# Nanobody variants against a RovC-like DNA binding domain

The target is the T6SS transcription factor RovC-like DNA binding domain-containing protein.

Target sequence: MPAELELDPDVDDQAPDGPDVTPYDEAHFVTYLRLLDAKADGAHWTEVARIVLHRDPDREEARTRRCFESHMVRAQWMTKRGYRRLLEQSVEQARRPRS

Starting nanobody, numbered sequentially along the chain: QVQLQESGGGLVQPGGSLRLSCAASGFTFGRYFMYWVRQAPEKGLEWVSVIDGRGGTTYYADSVKGRFTVSRDNAKNTLYLQMNSLKPEDAAQYYCAKLVIEPGGTMPLVRGQGTQVTVSS

Co-folded model of the target and the binder:
Amino acid sequence: MPAELELDPDVDDQAPDGPDVTPYDEAHFVTYLRLLDAKADGAHWTEVARIVLHRDPDREEARTRRCFESHMVRAQWMTKRGYRRLLEQSVEQARRPRS
Amino acid sequence: QVQLQESGGGLVQPGGSLRLSCAASGFTFGRYFMYWVRQAPEKGLEWVSVIDGRGGTTYYADSVKGRFTVSRDNAKNTLYLQMNSLKPEDAAQYYCAKLVIEPGGTMPLVRGQGTQVTVSS
């Protein structure tokens, strides 16, 4: 993960959908966290799109909805992938013999 | 209103350790990602670590991986950062932070006043 905090990088119309973490995903790590926290707050998707994705659903509703949905799906995938990776590390650490 | 207060900073020698704490109030603490960020003099804000609401998933900047450990105690509404093997480049004001949706359509990273970590021989 890059050390510099970039809260608000430019967002493509579609998030990646492949099986591997991409450079786009790494650059948008904070974007994904913002989406997940906004969901936890119960914010409406149109408000989230304006604030986090800088898209206007009033002008381009279908394009904005696709942008929002693809990035939200990707954010959730990143959390599950990150969780699985963390779990694998924890099991490995738990097997270490105590000297 | 979100309130965050960091503590535990101080002066340590290179290779030393410190444990930072962040007392949180004004929101349901265990629901949200929490952040540690830092700022050295004349530098921008740099993220250090992120932890999910339940504490099961953690992320670290490459510069601190293997040396720093983030954790949380949701019963005490407290976020922690254990810092080991400290280097001079780790010297900074450290902040805990949370993303907050604000009136007027913004979602800033809200932080406390910070706690200073100084590393020198």
């Amino acid at each position: 993960m890059p050390a510099e905090l970039e809260l608000d990088p430019d967002v493509d119309d579609q998030a990646p959908d492949g099986p591997d973490v991409t450079p786009y995903d790494e650059a948008h790590f904070v974007t994904y966290l913002r989406l997940l926290d906004a969901k936890a707050d119960g914010a409406h998707w149109t408000e989230v799109a304006r604030i986090v994705l800088h898209r206007d659903p009033d002008r381009e509703e279908a394009r904005t909805r696709r942008c929002f949905e693809s990035h939200m799906v990707r954010a959730q995938w990143m959390t599950k992938r990150g969780y699985r990776r963390l779990l694998e590390q924890s099991v490995e650490q738990a097997r270490r013999p105590r000297s | 209103q979100v309130q965050l207060q960091e503590s535990g900073g101080g002066l340590v020698q290179p290779g030393g350790s410190l444990r930072l704490s962040c007392a949180a109030s004004g929101f349901t603490f265990g629901r949200y990602f929490m952040y540690w960020v830092r700022q050295a003099p004349e530098k921008g804000l740099e993220w250090v670590s992120v932890i999910d609401g339940r504490g099961g998933t953690t992320y670290y900047a490459d510069s601190v991986k293997g040396r720093f450990t983030v954790s949380r105690d949701n019963a005490k509404n407290t976020l922690y950062l254990q810092m080991n093997s400290l280097k001079p480049e780790d010297a900074a004001q450290y902040y805990c932070a949370k993303l907050v949706i604000e009136p007027g359509g913004t979602m800033p990273l809200v932080r406390g006043q910070g706690t200073q970590v100084t590393v020198s021989s």

Every structure and every effect on binding described here is a computed prediction, not a measurement.

## 1. L99V

In the binder's CDR3, L99 rests against target R34. How is affinity expected to shift with L99V?

It decreases, so the starting design remains the incumbent. The candidate has no reliable modelled position on the target. Valine is shorter and branches closer to the backbone, so it may not reach R34.

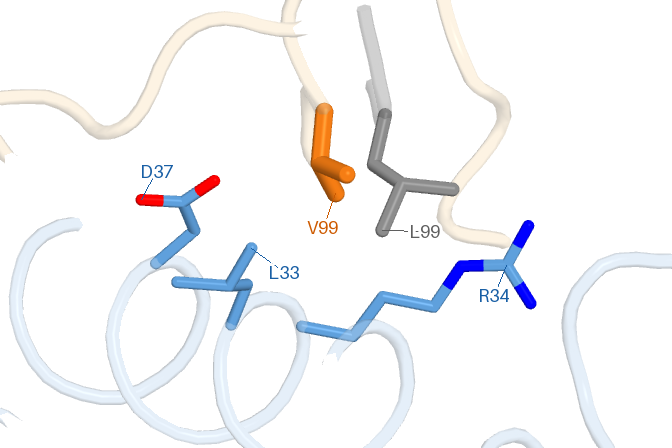
L99V, with the old side chain in gray, the new one in orange and target L33, R34 and D37 in blue. In every panel, a dashed line is a polar contact in that particular model; the text counts only contacts that most of the models share.

## 2. Y32M

Binder Y32, in CDR1, lies against target A40 and D41 and hydrogen-bonds to D41. Is there any binding benefit from Y32M?

None: it is a predicted liability, and the candidate's placement is uncertain. Methionine has neither a ring nor a hydroxyl, so it probably gives up both flat packing and the bond to D41.

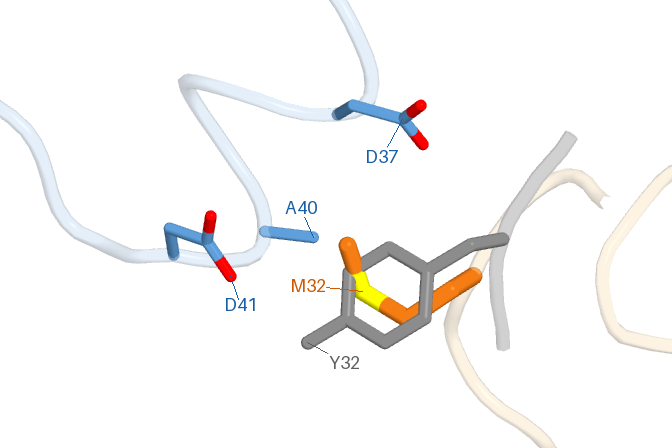
Y32M beside target D37, A40 and D41.

## 3. L109I

Binder L109, in CDR3, makes no consistent contact with the target. What does L109I do to the interaction?

It loosens the predicted interaction, and no dependable binding arrangement emerges. The contacts do not explain this, though moving the side chain's branch might disturb the loop.

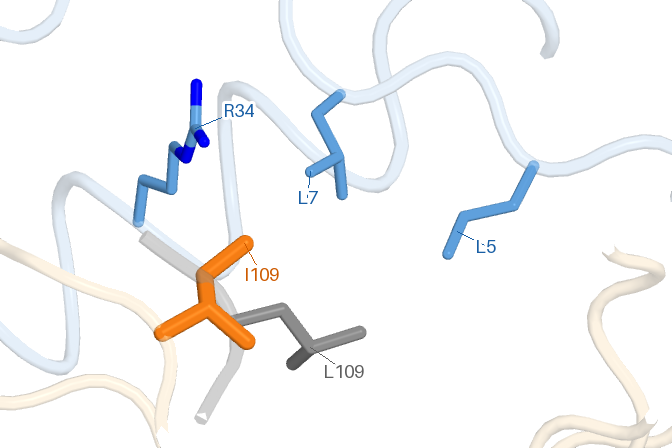
L109I laid onto the incumbent's pose, with target L5, L7 and R34.

## 4. P108Y

Binder P108, in CDR3, only grazes target R34. What happens to affinity when P108Y is introduced?

Predicted affinity falls, and the complex is too uncertain to show new contacts. Proline restricts the backbone, so its value may lie in holding CDR3 in shape.

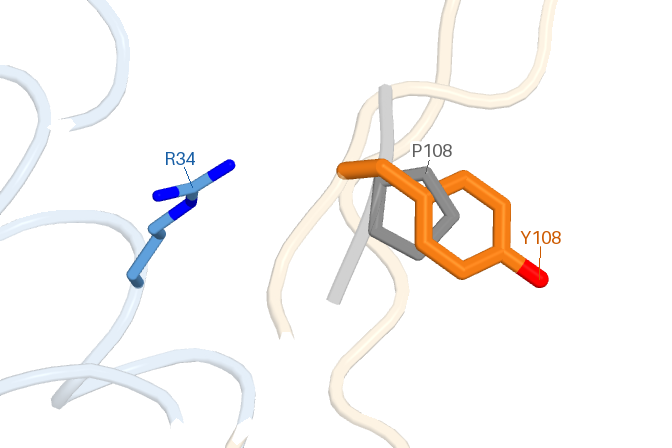
P108Y laid onto the incumbent's pose, with target R34.

## 5. P108G

P108G swaps the same proline, at the edge of target R34, for glycine. The claim is that this candidate binds better than the incumbent: agree or disagree?

Disagree; it is predicted to bind worse, with no clear docking position. Both a large and a tiny replacement lose ground, which suggests that proline's backbone constraint matters more than size.

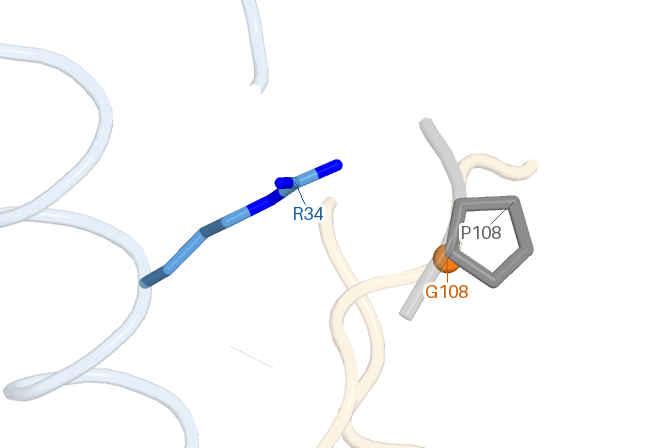
P108G laid onto the incumbent's pose, with target R34.

## 6. R31Y

Binder R31, in CDR1, leans on target A40. What is the expected effect of R31Y on affinity?

A decrease. The candidate cannot be placed with confidence. Arginine's flexible chain may settle beside the small alanine more easily than a rigid ring does.

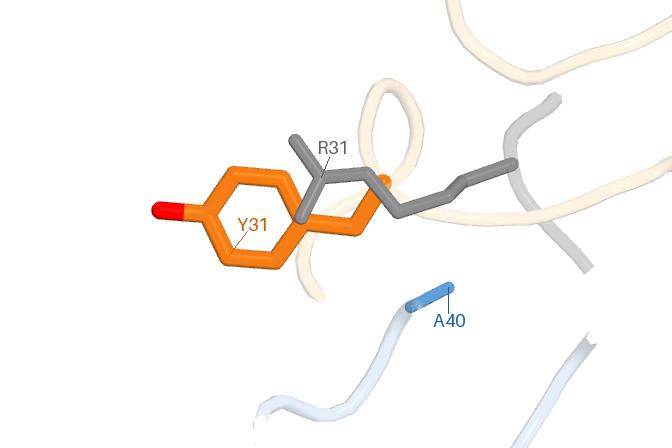
R31Y beside target A40.

## 7. M107E

Binder M107, in CDR3, touches target R34, D37 and A38 and forms a backbone hydrogen bond with R34. Does M107E bring any binding benefit?

No benefit and no harm is predicted, and the incumbent stays. E107 holds no steady contact, while binder L99 gains one with target V30. That adjustment may offset the loss, but the contacts do not fully explain the tie.

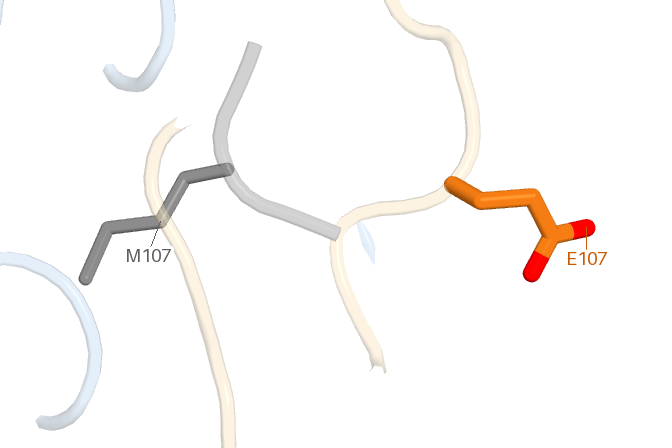
M107E, with the incumbent laid onto the candidate's pose.

## 8. M107F

M107F puts an aromatic ring where the binder's methionine meets target R34, D37 and A38. What does that do to the interaction?

The modelled interaction loosens, leaving no trustworthy pose. The ring may be harder to accommodate than methionine or glutamate, which are both slender and flexible near the backbone.

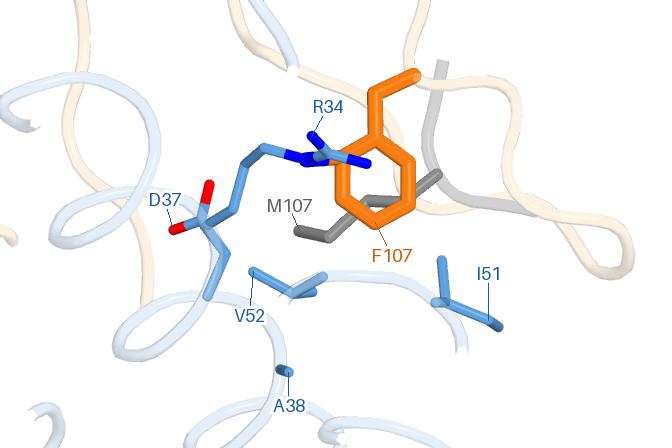
M107F among target R34, D37, A38, I51 and V52.

## 9. G56R

Binder G56, in CDR2, just brushes target Y83. What happens to affinity with G56R?

Computed affinity falls, and where the candidate sits is unresolved. A long, positively charged side chain may be a poor match for this edge of the site.

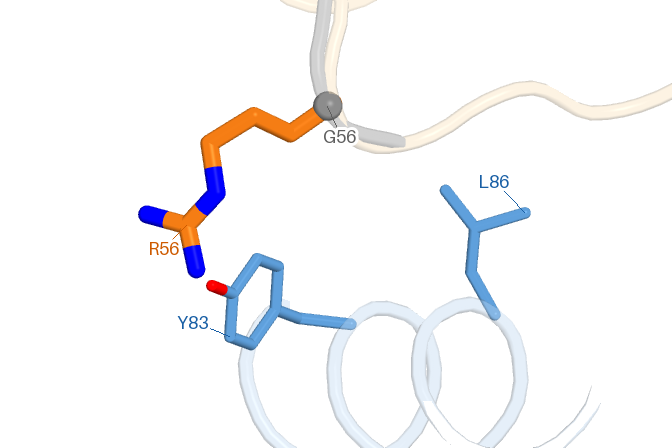
G56R laid onto the incumbent's pose, with target Y83 and L86.

## 10. I101F

Binder I101, in CDR3, sits against target A38 and D41. The claim is that I101F makes a better binder than the incumbent: agree or disagree?

Agree; it is predicted to bind far better and becomes the incumbent. F101 keeps target A38, leaves D41 and reaches A43, E47, V48 and I51. The ring probably fills a largely nonpolar patch beyond isoleucine's reach.

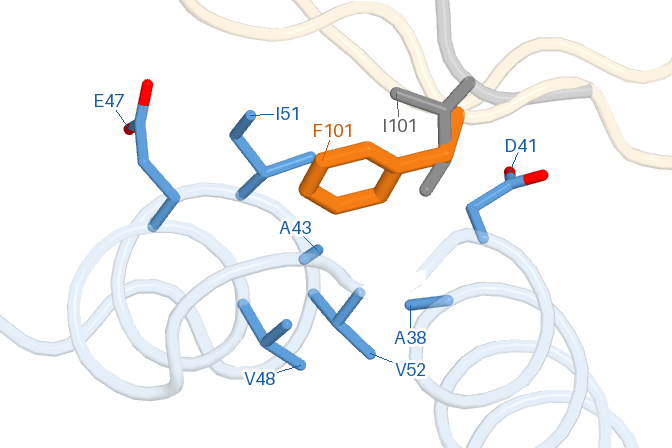
I101F among target A38, D41, A43, E47, V48, I51 and V52.

## 11. E102T

Binder E102, in CDR3, has only a glancing contact with target I51. How is affinity expected to shift with E102T?

It increases, and the change is carried forward with I101F. T102 still only skims I51, and binder W47 loses a contact with target L7, so the contacts do not explain the gain. Removing a negative charge near an acidic target surface may help.

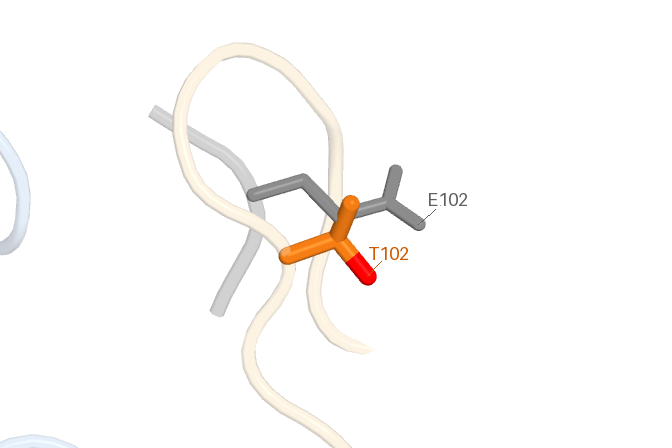
Close-up of E102T in the binder.

## 12. M107L

In the incumbent, M107 still lies along target R34, D37 and A38, with its backbone bond to R34. Is there any binding benefit from M107L?

None; it is a large predicted liability, and no convincing complex emerges. Leucine is hydrophobic like methionine, but it branches at the gamma carbon, as phenylalanine does and the tolerated glutamate does not. Shape may therefore matter more here than hydrophobicity.

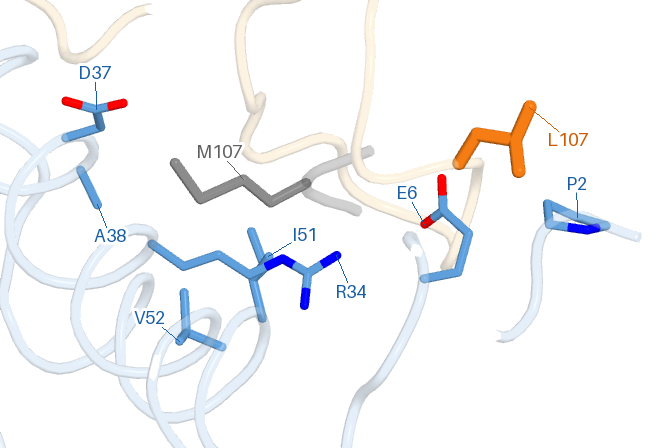
M107L laid onto the incumbent's pose, with target residues including R34, D37 and A38.

## 13. Y35F

Binder Y35, in CDR1, presses against target L33. What does Y35F do to the interaction?

It tightens the predicted interaction and joins I101F and E102T in the incumbent. F35 keeps the contact with L33. Only the hydroxyl is gone, so a plain ring probably suits this nonpolar neighbor better, avoiding the cost of burying a polar group.

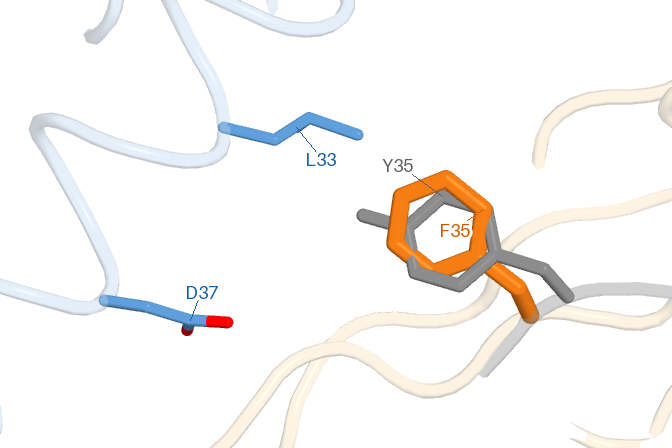
Y35F beside target L33 and D37.

## 14. Y32H

Binder Y32 now touches target D37, A40 and D41 and hydrogen-bonds to D41. What happens to affinity when Y32H is introduced?

Predicted affinity falls. H32 bonds to D41 but loses the packing, and binder R31 loses target A40. Taken with Y32M, this suggests that the position needs tyrosine's broad ring, and that a hydrogen bond alone is not enough.

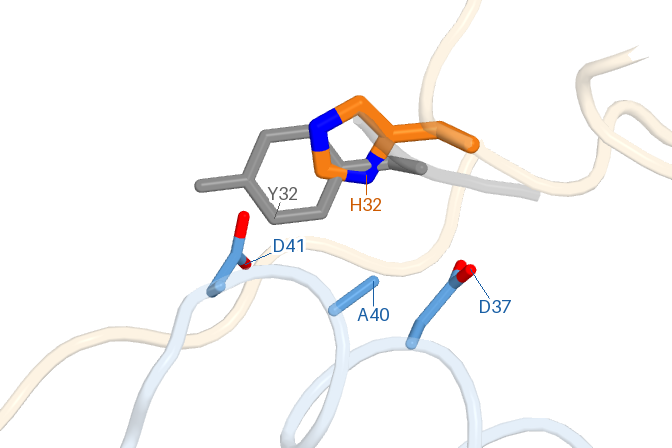
Y32H beside target D37, A40 and D41.

## 15. F101V

Binder F101 nestles among target A38, A43, E47, V48 and I51. The claim is that F101V improves on the incumbent's binding: agree or disagree?

Disagree; it is predicted to bind far worse and has no reliable placement. Valine is nonpolar but probably much too small to span the patch that the ring covers.

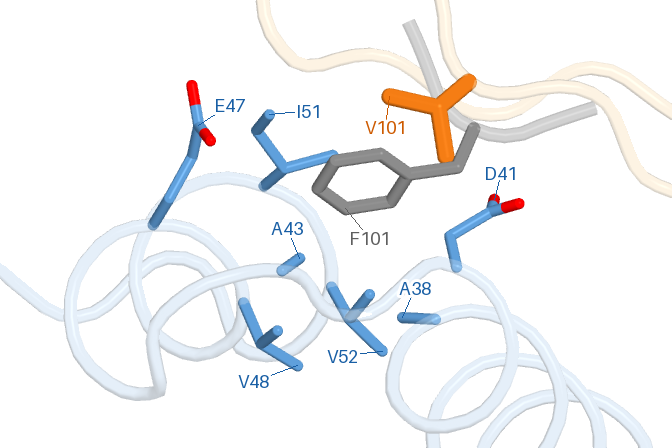
F101V laid onto the incumbent's pose, with target residues including A38, A43, E47, V48 and I51.

## 16. M107P

Binder M107 contacts target R34, D37 and A38, and its backbone bonds to R34. What is the expected effect of M107P on affinity?

A decrease. P107 makes no lasting contact, and the interface shifts. Binder V100 gains a backbone hydrogen bond to target R34, binder P103 meets target I51, and binder F101 trades target E47 for D41. Binder Y32 and F33 lose their packing against target A40 and D37, respectively. Proline probably reshapes the loop where a flexible side chain fits best.

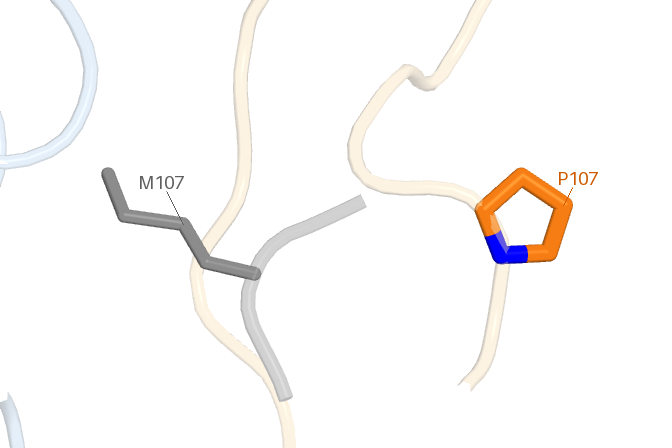
M107P, with the incumbent laid onto the candidate's pose.

## 17. F101L

The ring of binder F101 spans target A38, A43, E47, V48 and I51. Does F101L bring any binding benefit?

None; the predicted cost is large. L101 retains only I51, and binder G104 loses its backbone hydrogen bond to target E47. Leucine seems unable to fill the patch or hold the neighboring loop in place.

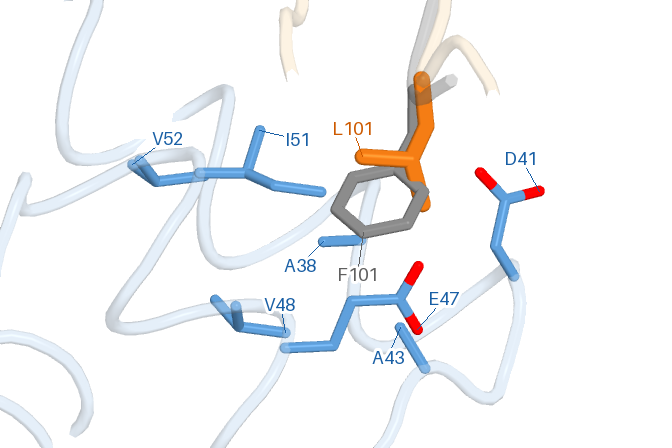
F101L with target A38, D41, A43, E47, V48, I51 and V52.

## 18. F101I

F101I restores the binder's starting residue where the ring meets target A38, A43, E47, V48 and I51, now with binder T102 and F35 present. What does it do to the interaction?

It greatly loosens the modelled interaction. I101 returns to target A38 and D41, and the bond from binder G104 to target E47 disappears, although binder Y59 gains target L86. The other retained changes apparently cannot stand in for the ring.

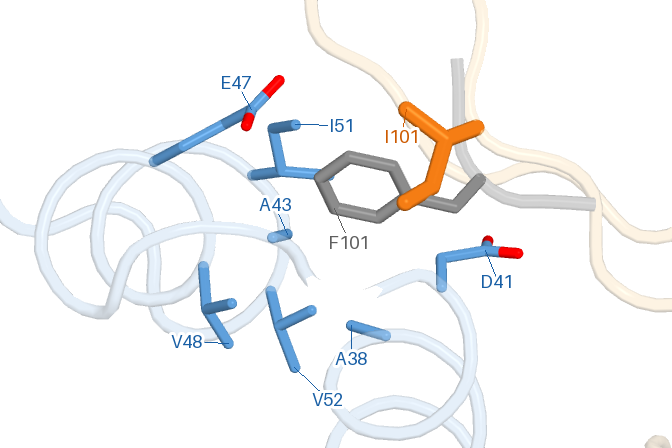
F101I with target A38, D41, A43, E47, V48, I51 and V52.

## 19. G56E

In the incumbent, G56 of CDR2 lightly brushes target L86. What happens to affinity with G56E?

Predicted affinity holds steady, and the incumbent stays. E56 has no persistent target contact and may face solvent. Glycine is thus not essential, and arginine's earlier penalty may reflect its charge or greater length.

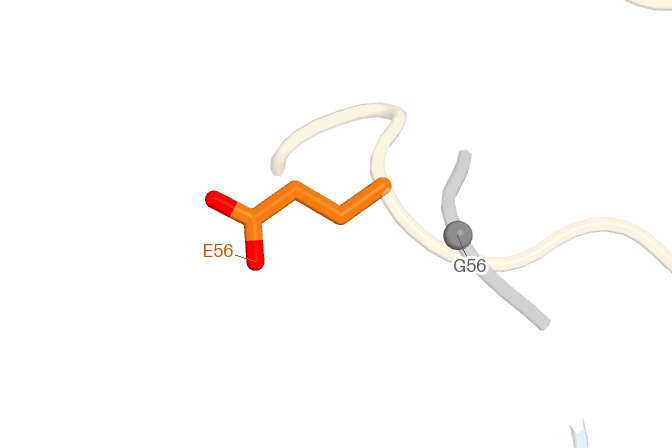
Close-up of G56E in the binder.

## The final design

The best design overall carries Y35F, I101F and E102T. It is predicted to bind far better than the start, with a confidently modelled interface.

Final sequence: QVQLQESGGGLVQPGGSLRLSCAASGFTFGRYFMFWVRQAPEKGLEWVSVIDGRGGTTYYADSVKGRFTVSRDNAKNTLYLQMNSLKPEDAAQYYCAKLVFTPGGTMPLVRGQGTQVTVSS

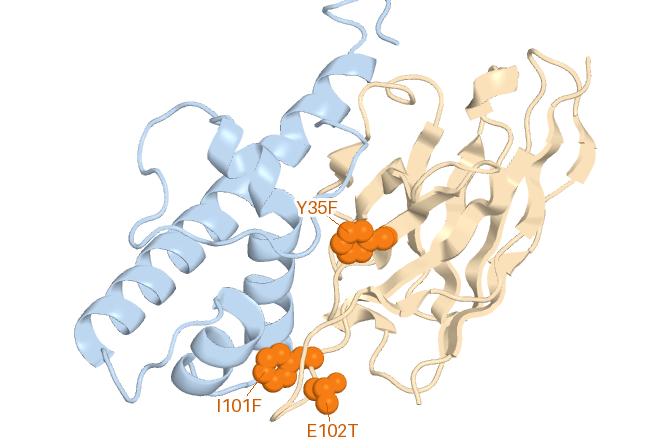
The final complex, with the target in pale blue, the binder in pale orange and the side chains from Y35F, I101F and E102T as orange spheres.

## What this target wants from a binder

Above all, the predictions favor phenylalanine at binder position 101, covering target A38, A43, E47, V48 and I51. Valine, leucine and isoleucine all fall far short.

Along the target helix from L33 to D41, they favor tyrosine at binder position 32, for packing and a hydrogen bond to target D41, and phenylalanine at 35, against target L33. Position 107 appears to want a flexible chain without an early branch: methionine serves, and glutamate ties with it in the starting design. Threonine is preferred to glutamate at 102, for reasons the contacts leave open.

Binder F33, V50, Y59 and L99 add contacts across target F29 to D37, while framework residues E46, W47, A61 and D62 hold the target's N-terminal stretch. Of these only L99 is varied, so the others' preferences are untested.

The predictions advise against smaller aliphatic residues at binder position 101, methionine or histidine at 32, and leucine, phenylalanine or proline at 107. They also disfavor R31Y, G56R, L99V, L109I and both replacements of P108, so even conservative changes, and residues with little target contact, call for care.